Mutating a minibinder against demethylmenaquinone methyltransferase

The target was a bacterial demethylmenaquinone methyltransferase: MTPSTKTPPWKAQGDEKREAVRDMFADIAPTYDLANSIMSAKGHHRWRNEACALIGLKSGDTVLDLCCGTGDFLVSAEKYVGNSGQLIGLDYCAPMLDVAAGKVRPGTQLILGDATFLPFEPQRFDAVTVGWGLRNVPDLNQTLSEVMRVLKPGGKFVCIDMSQPAGPLGPVSRWAYHVMVPLLGRILRQPEAYAYLPKSTEQFLSRDELKRAFELAGLSEVQYKTRFFGNIAIHWGVKL

The starting minibinder, and first reference, was: EEEEDEEEAEEIMEEIERYLKADDENYMIDQTKIAPLLYKLMKKKGASDKEAKLFALGYLINALMYYIERLND

Predicted structure:
Amino acid sequence: MTPSTKTPPWKAQGDEKREAVRDMFADIAPTYDLANSIMSAKGHHRWRNEACALIGLKSGDTVLDLCCGTGDFLVSAEKYVGNSGQLIGLDYCAPMLDVAAGKVRPGTQLILGDATFLPFEPQRFDAVTVGWGLRNVPDLNQTLSEVMRVLKPGGKFVCIDMSQPAGPLGPVSRWAYHVMVPLLGRILRQPEAYAYLPKSTEQFLSRDELKRAFELAGLSEVQYKTRFFGNIAIHWGVKL
Amino acid sequence: EEEEDEEEAEEIMEEIERYLKADDENYMIDQTKIAPLLYKLMKKKGASDKEAKLFALGYLINALMYYIERLND
């Protein structure tokens, strides 16, 4: 019996990256929500709610949660869009969608799909959300192009992701993250997955670089704010 | 033995999950209860005493920093 020869997710490129990242998230899907709550000390729910408020989600809106994972952003959006709103989640990882199906409200559509080729007509959505997903897509610019295509005129895009520490307390939280993640991976018996998470964060765009990527994709009024002493950034913009 | 440790770890995880699902009325009090449970969980899962202490400390530091941010908002 030989051990796996698959490239670790943080070393993969192109289509190999897409498949390696999907397989990694499939392995951690059953424990993902617990791990996120522990790692953020419950904070990620608050930031998702803030993101929904920042882009002005309102009753009746149709929202796509891109790279929806286990569905936490969809759950956060439920109270903003109300019973008349429509929620759609898309993720490349089927086990993540299985967890999401147990959490989201009835009527929410969960679609297995690729962020670089969204299976929707143009100008379908009032808003697109993404939480901790853009760093994992195989082609950021193609993903942003698809987001622009499916947004209605006046539609909003919001992204939450890891960012760079700021101020004297930012590095303290970053240190705590780097201490906790490998240990968590060991006890959940998922050491490669939990090695990927900090490495993917270190390799992602800075706050200003991501803002510029949004602007180059055609979003207007692009802004960001930081949370958790710079370790979290919320970026948003509008399609005019 | 290992089977007893696995059952105890599951019970600890369920208790942690209960605190994590609570509303934020008593946030920091809840975090001070979660941290020692995380220490015990790490030990039941085979971590050294030092590793378990560092994990619990890292958790408390992050919880405190999150709480400080909330108070300054």

Every structure and change in binding described here was predicted by computation, not measured.

The first mutant combined E6S and L54Y. Binder E6 had formed a salt bridge with target R189, and binder L54 had grazed target V179. The mutant was predicted to bind comparably to the reference and was not kept. The serine lost the bridge and the tyrosine remained peripheral, suggesting that this bridge mattered little.

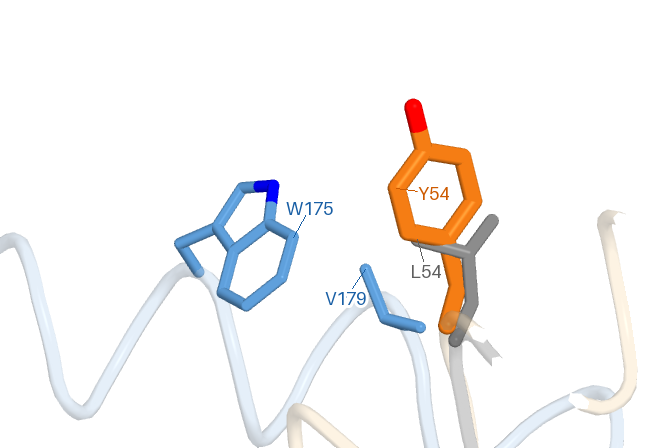
L54Y near target W175 and V179, with the old side chain gray, the new one orange and target residues blue. Dashes in these pictures mark polar contacts in a single prediction; the text goes by what most predictions agree on, which may be fewer bonds.

Next came E51M and E69Q. Binder E51 had touched target L183 and paired with target R186, while binder E69 had met target R227 and hydrogen-bonded to target F228's backbone. The predicted hold was looser than the reference's. Glutamine preserved its contacts, but methionine could not form the salt bridge, the likelier cause.

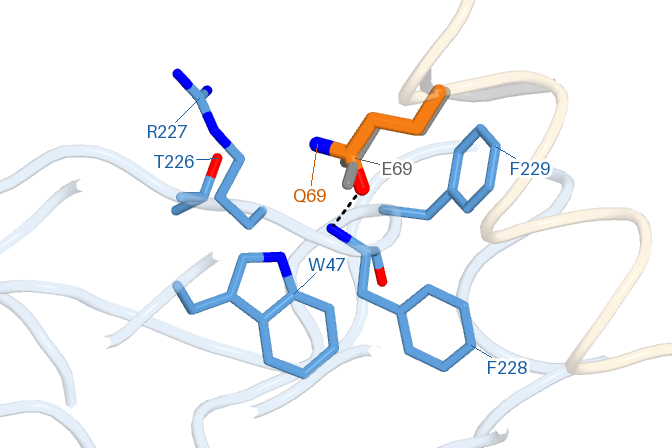
E69Q among target W47, T226, R227, F228 and F229.

L38G and Y66I replaced a leucine resting on target I38 and a tyrosine lying against target G43, R46, W47 and F228. In the modelled complex, this mutant bound about as favorably as the reference, which stayed. Glycine made no lasting contact and isoleucine reached only target W47 and F228, so neither original side chain seemed essential.

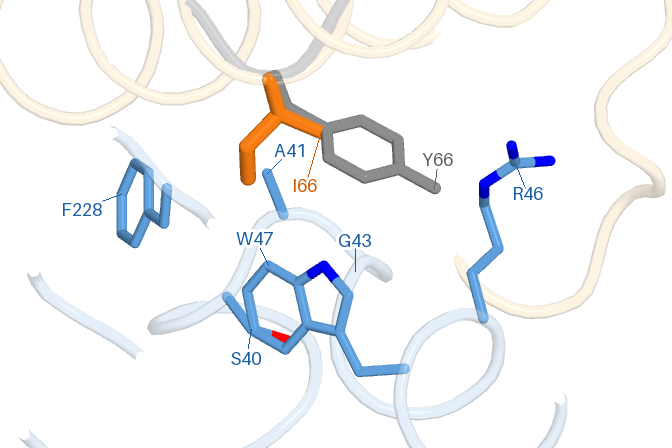
Y66I beside target S40, A41, G43, R46, W47 and F228.

Y59P and D73E changed a tyrosine covering target I38, A41 and M180, and an aspartate paired with target R227. This binder likely ranked far below the reference. It could not be placed reliably on the target, perhaps because proline disrupted the binder's third helix.

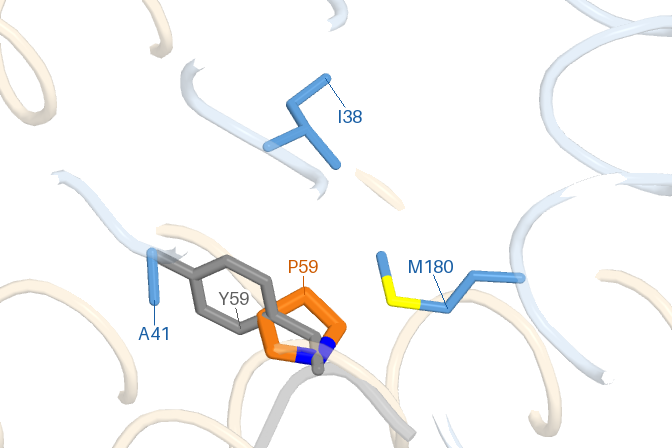
Y59P with target I38, A41 and M180.

Y59R changed the same tyrosine, alongside A47D and I68L, whose original residues had brushed target R186 and F229, respectively. By the model's reckoning, this was a weaker binder than the reference. The aspartate paired with target R186, the leucine stayed marginal, and the arginine hydrogen-bonded to target I38's backbone but left target A41. Placing a charge against target I38 and M180 may have outweighed the new bonds.

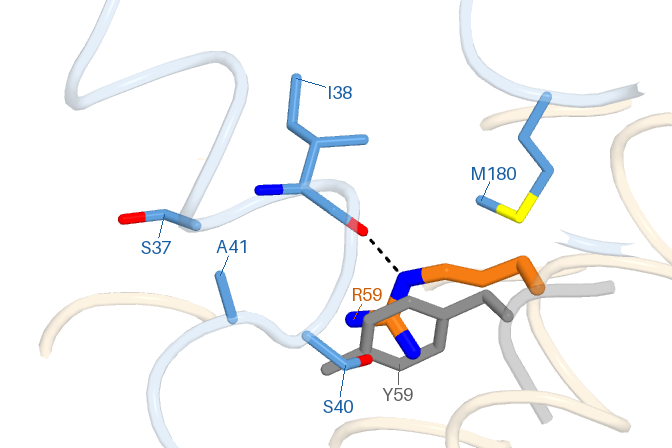
Y59R near target S37, I38, S40, A41 and M180.

Y19I, E51K and E69P altered a tyrosine skimming target K42 and the glutamates at target R186 and F228. Together they were expected to impair binding severely. No dependable bound structure emerged, though lysine facing an arginine and proline within a helix were both plausible liabilities.

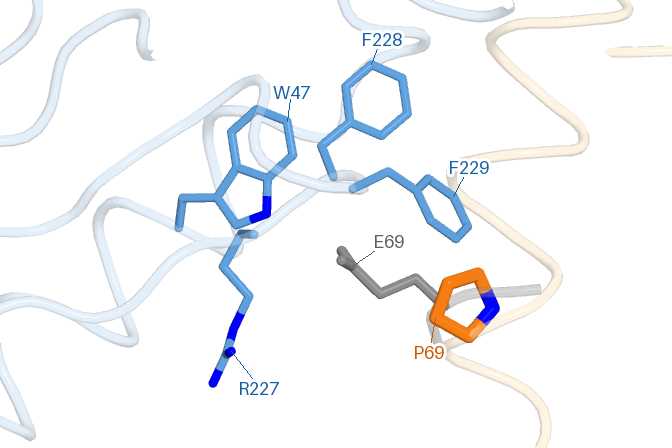
E69P with target W47, R227, F228 and F229.

M42R, E51D and R70F replaced a methionine on target L183 and I187, the glutamate paired with target R186, and an arginine against target R46. The mutant's computed binding was less favorable than the reference's. Phenylalanine still met target R46, but the shorter aspartate lost its contacts and the new arginine sat near target R186, possibly turning attraction into repulsion.

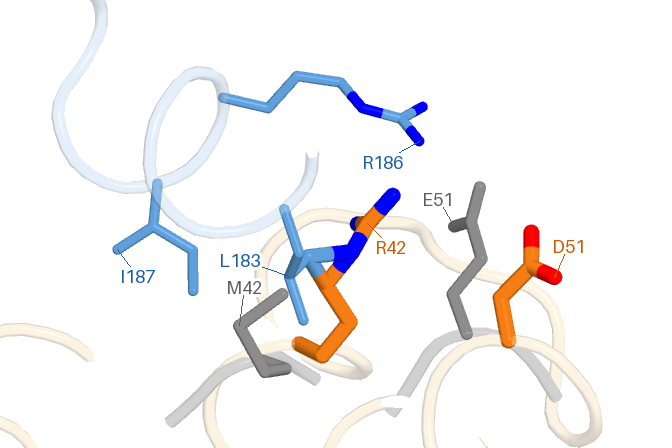
M42R and E51D beside target L183, R186 and I187.

L57Q and E69L changed a leucine at the edge of target W175 and the glutamate bonded to target F228. The predicted hold was far looser than the reference's. With no trustworthy placement, contacts could not explain why.

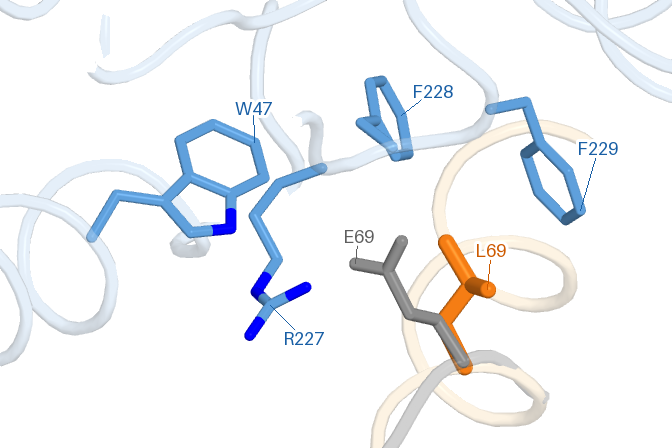
E69L with target W47, R227, F228 and F229.

L54P, Y66F and R70Q altered the leucine near target V179 and the tyrosine and arginine against target R46. As modelled, the mutant bound about as well as the reference and was set aside. Proline stayed peripheral, while phenylalanine and glutamine preserved the packing. Apparently the hydroxyl was dispensable, and removing the like charge brought no evident gain.

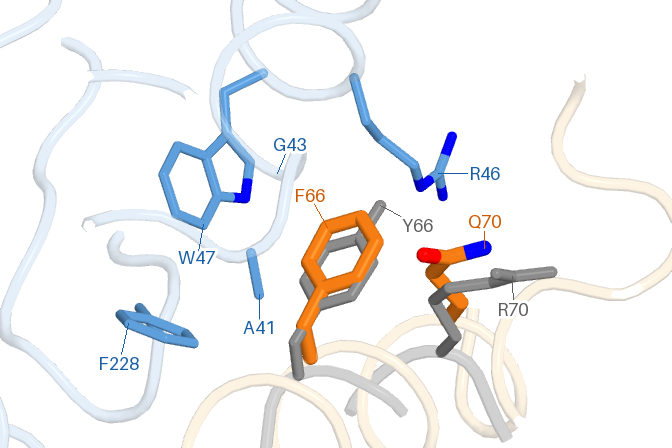
Y66F and R70Q among target A41, G43, R46, W47 and F228.

E51F and F55V replaced the partner of target R186 and a ring spanning target I38, M180, L183 and L184. This binder likely ranked below the reference. Both new residues touched only target L183, so the lost salt bridge, the thinner hydrophobic packing or both could have been responsible.

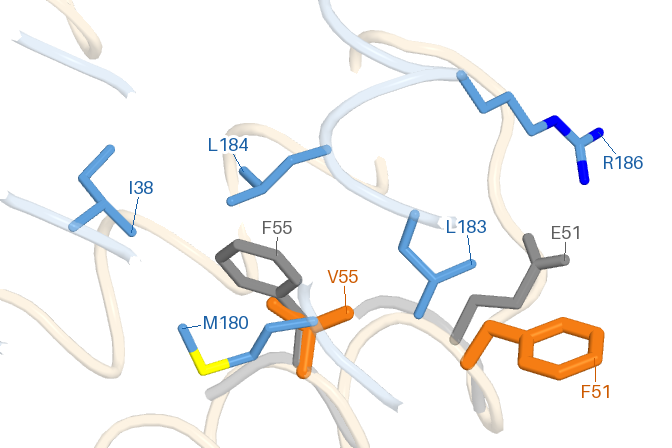
F55V and E51F near target I38, M180, L183, L184 and R186.

E69S and R70V changed the glutamate at target R227 and F228 and the arginine at target R46. The model rated this about as good a binder as the reference, which was retained. Valine kept its contact, while serine lay against target F228 and F229 without the backbone hydrogen bond, suggesting that bond was optional.

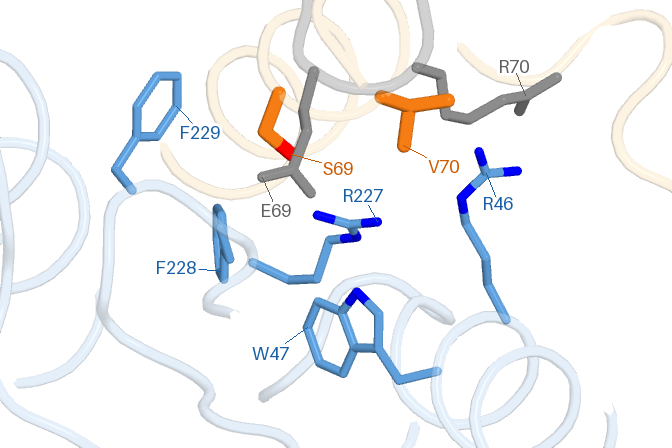
E69S and R70V beside target R46, W47, R227, F228 and F229.

L20F and Q31M replaced a leucine on target S37 and K42 and a glutamine brushing target A41 and K42. They made little difference to predicted binding and were dropped. The ring additionally reached target L34 and I38, while methionine made no stable contact. Binder A22, D24 and Y27 lost polar bonds to target A41 or K42, perhaps cancelling the gain.

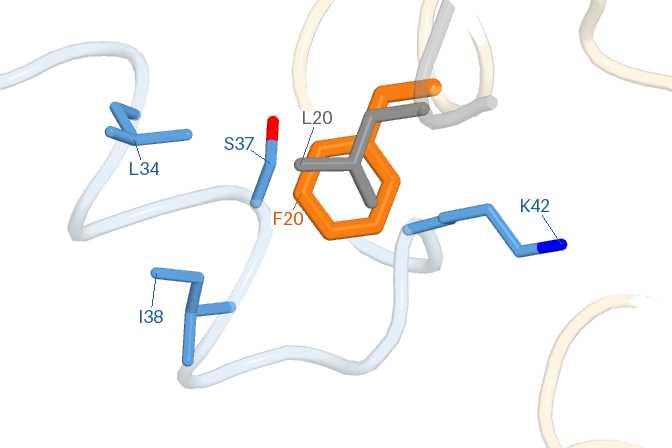
L20F near target L34, S37, I38 and K42.

A47L and Y66N changed a loop alanine just reaching target R186 and the tyrosine against target G43, R46, W47 and F228. The mutant was predicted to bind more favorably and became the reference. Leucine settled on target L183 and I187, while asparagine stayed against target F228 and hydrogen-bonded to target S40's backbone. Either the hydrophobic cover or the new bond could have helped.

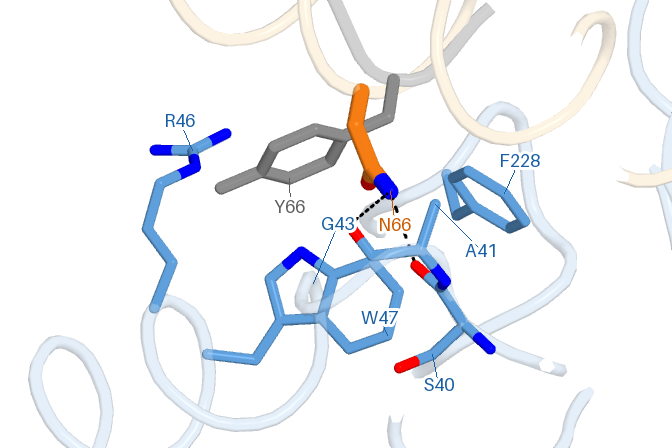
Y66N among target S40, A41, G43, R46, W47 and F228.

On that background, Y19R and F55R replaced the tyrosine skimming target K42 and the ring on target I38, M180, L183 and L184. The modelled hold was looser than the reference's. Binder R19 remained marginal, binder R55 shifted to target V179 and P182, and binder L47 lost its packing. The hydrophobic patch probably suited a charge poorly.

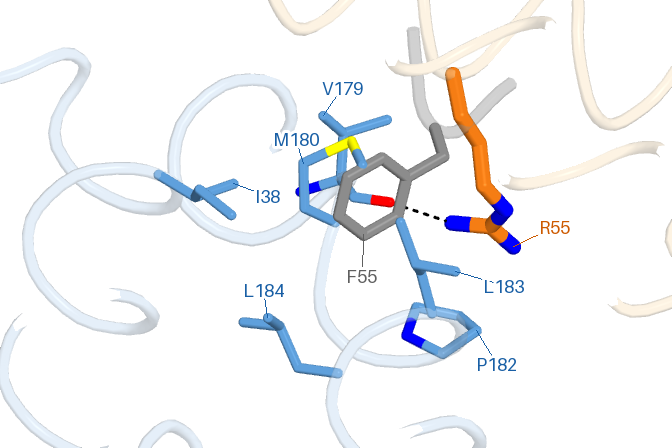
F55R with target I38, V179, M180, P182, L183 and L184.

M42A and M65L replaced one methionine on target I187 and another on target L169, S173 and F229. The mutant's computed binding was more favorable than the reference's, and both mutations were carried forward. Alanine still touched target I187, leucine added target V172, and binder E6 regained its bridge to target R189. The branched leucine may have fitted more snugly, though neither mutation was tested alone.

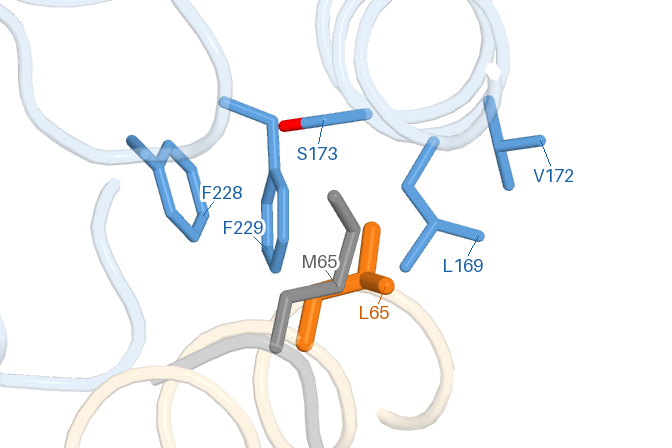
M65L beside target L169, V172, S173, F228 and F229.

A42F, L57Q and N62M altered that alanine, the leucine bordering target W175, and an asparagine on target F228. This binder likely ranked far below the reference. Phenylalanine added target L183 and methionine added target A176 and M180, while glutamine lost touch, so contacts hardly explained the size of the drop. Both mutants containing L57Q fared very poorly, hinting that this leucine supported the binder's fold.

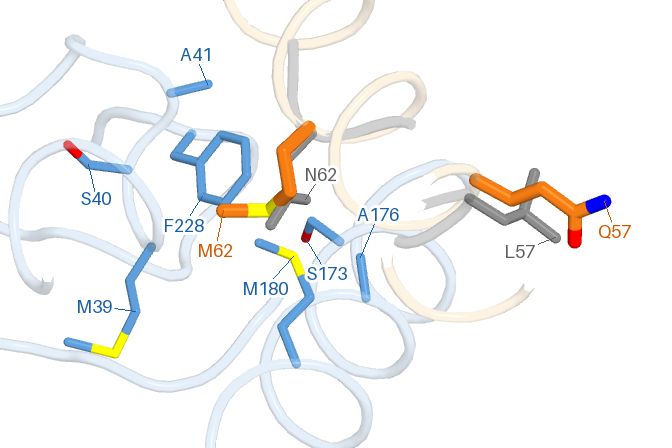
N62M and L57Q with target M39, S40, A41, S173, A176, M180 and F228.

L47H and L54F replaced one leucine on target L183, R186 and I187 and another grazing target V179 and L183. By the model's reckoning, this was a weaker binder than the reference. Phenylalanine stayed peripheral and histidine lost target I187, which plausibly preferred a nonpolar neighbor.

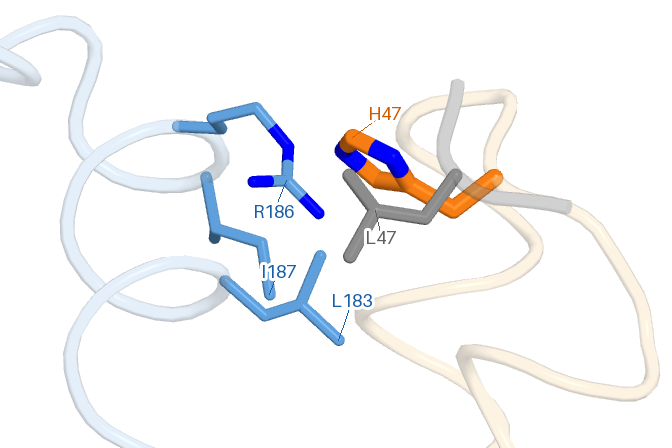
L47H near target L183, R186 and I187.

M13R, G58T and N62T changed a methionine brushing target L34 and L188, a glycine scarcely reaching target A176 and M180, and the asparagine on target F228. They were predicted to improve binding and were kept. Arginine lay against target L34, binder T58 met target W175, A176 and V179, and binder T62 met target S40, A41 and F228. The compact threonines may have filled gaps, though no mutation could be credited individually.

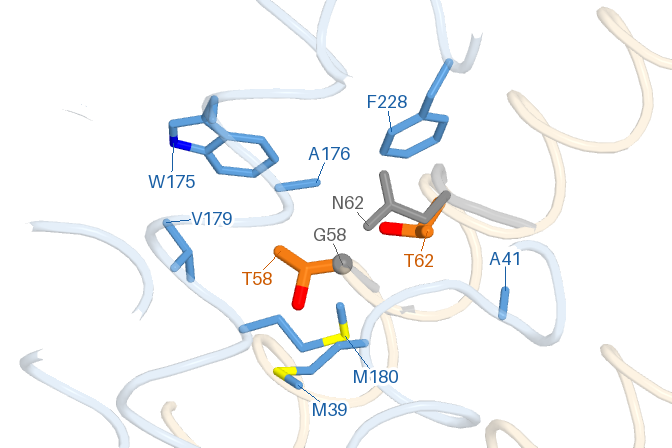
N62T and G58T among target M39, A41, W175, A176, V179, M180 and F228.

The best design overall, predicted to bind far better than the start, carried M13R, M42A, A47L, G58T, N62T, M65L and Y66N: EEEEDEEEAEEIREEIERYLKADDENYMIDQTKIAPLLYKLAKKKGLSDKEAKLFALTYLITALLNYIERLND

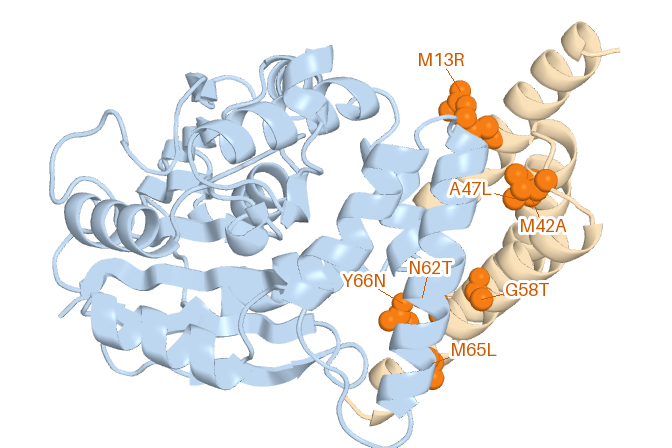
The final complex, with the target pale blue, the binder pale orange and side chains that differ from the start as orange spheres.

The predictions favored a largely hydrophobic interface carried by the binder's third helix and the loop before it, though every lesson came from combined mutations. Binder F55 and Y59 supplied rings around target M180, and leucines at binder positions 47 and 65 covered the patches around target I187 and V172. Small residues suited binder positions 42, 58 and 62. Polar support came from binder E51 pairing with target R186 and binder N66 bonding to the target backbone, while binder positions 66 and 70 tolerated several chemistries.

The predictions disfavored mutants that replaced binder E51 or L57, put arginine at binder positions 42, 55 or 59, shrank binder F55, or placed proline at binder positions 59 or 69. They favored close nonpolar packing on the target's hydrophobic patches, with a glutamate long enough to reach target R186 at the rim.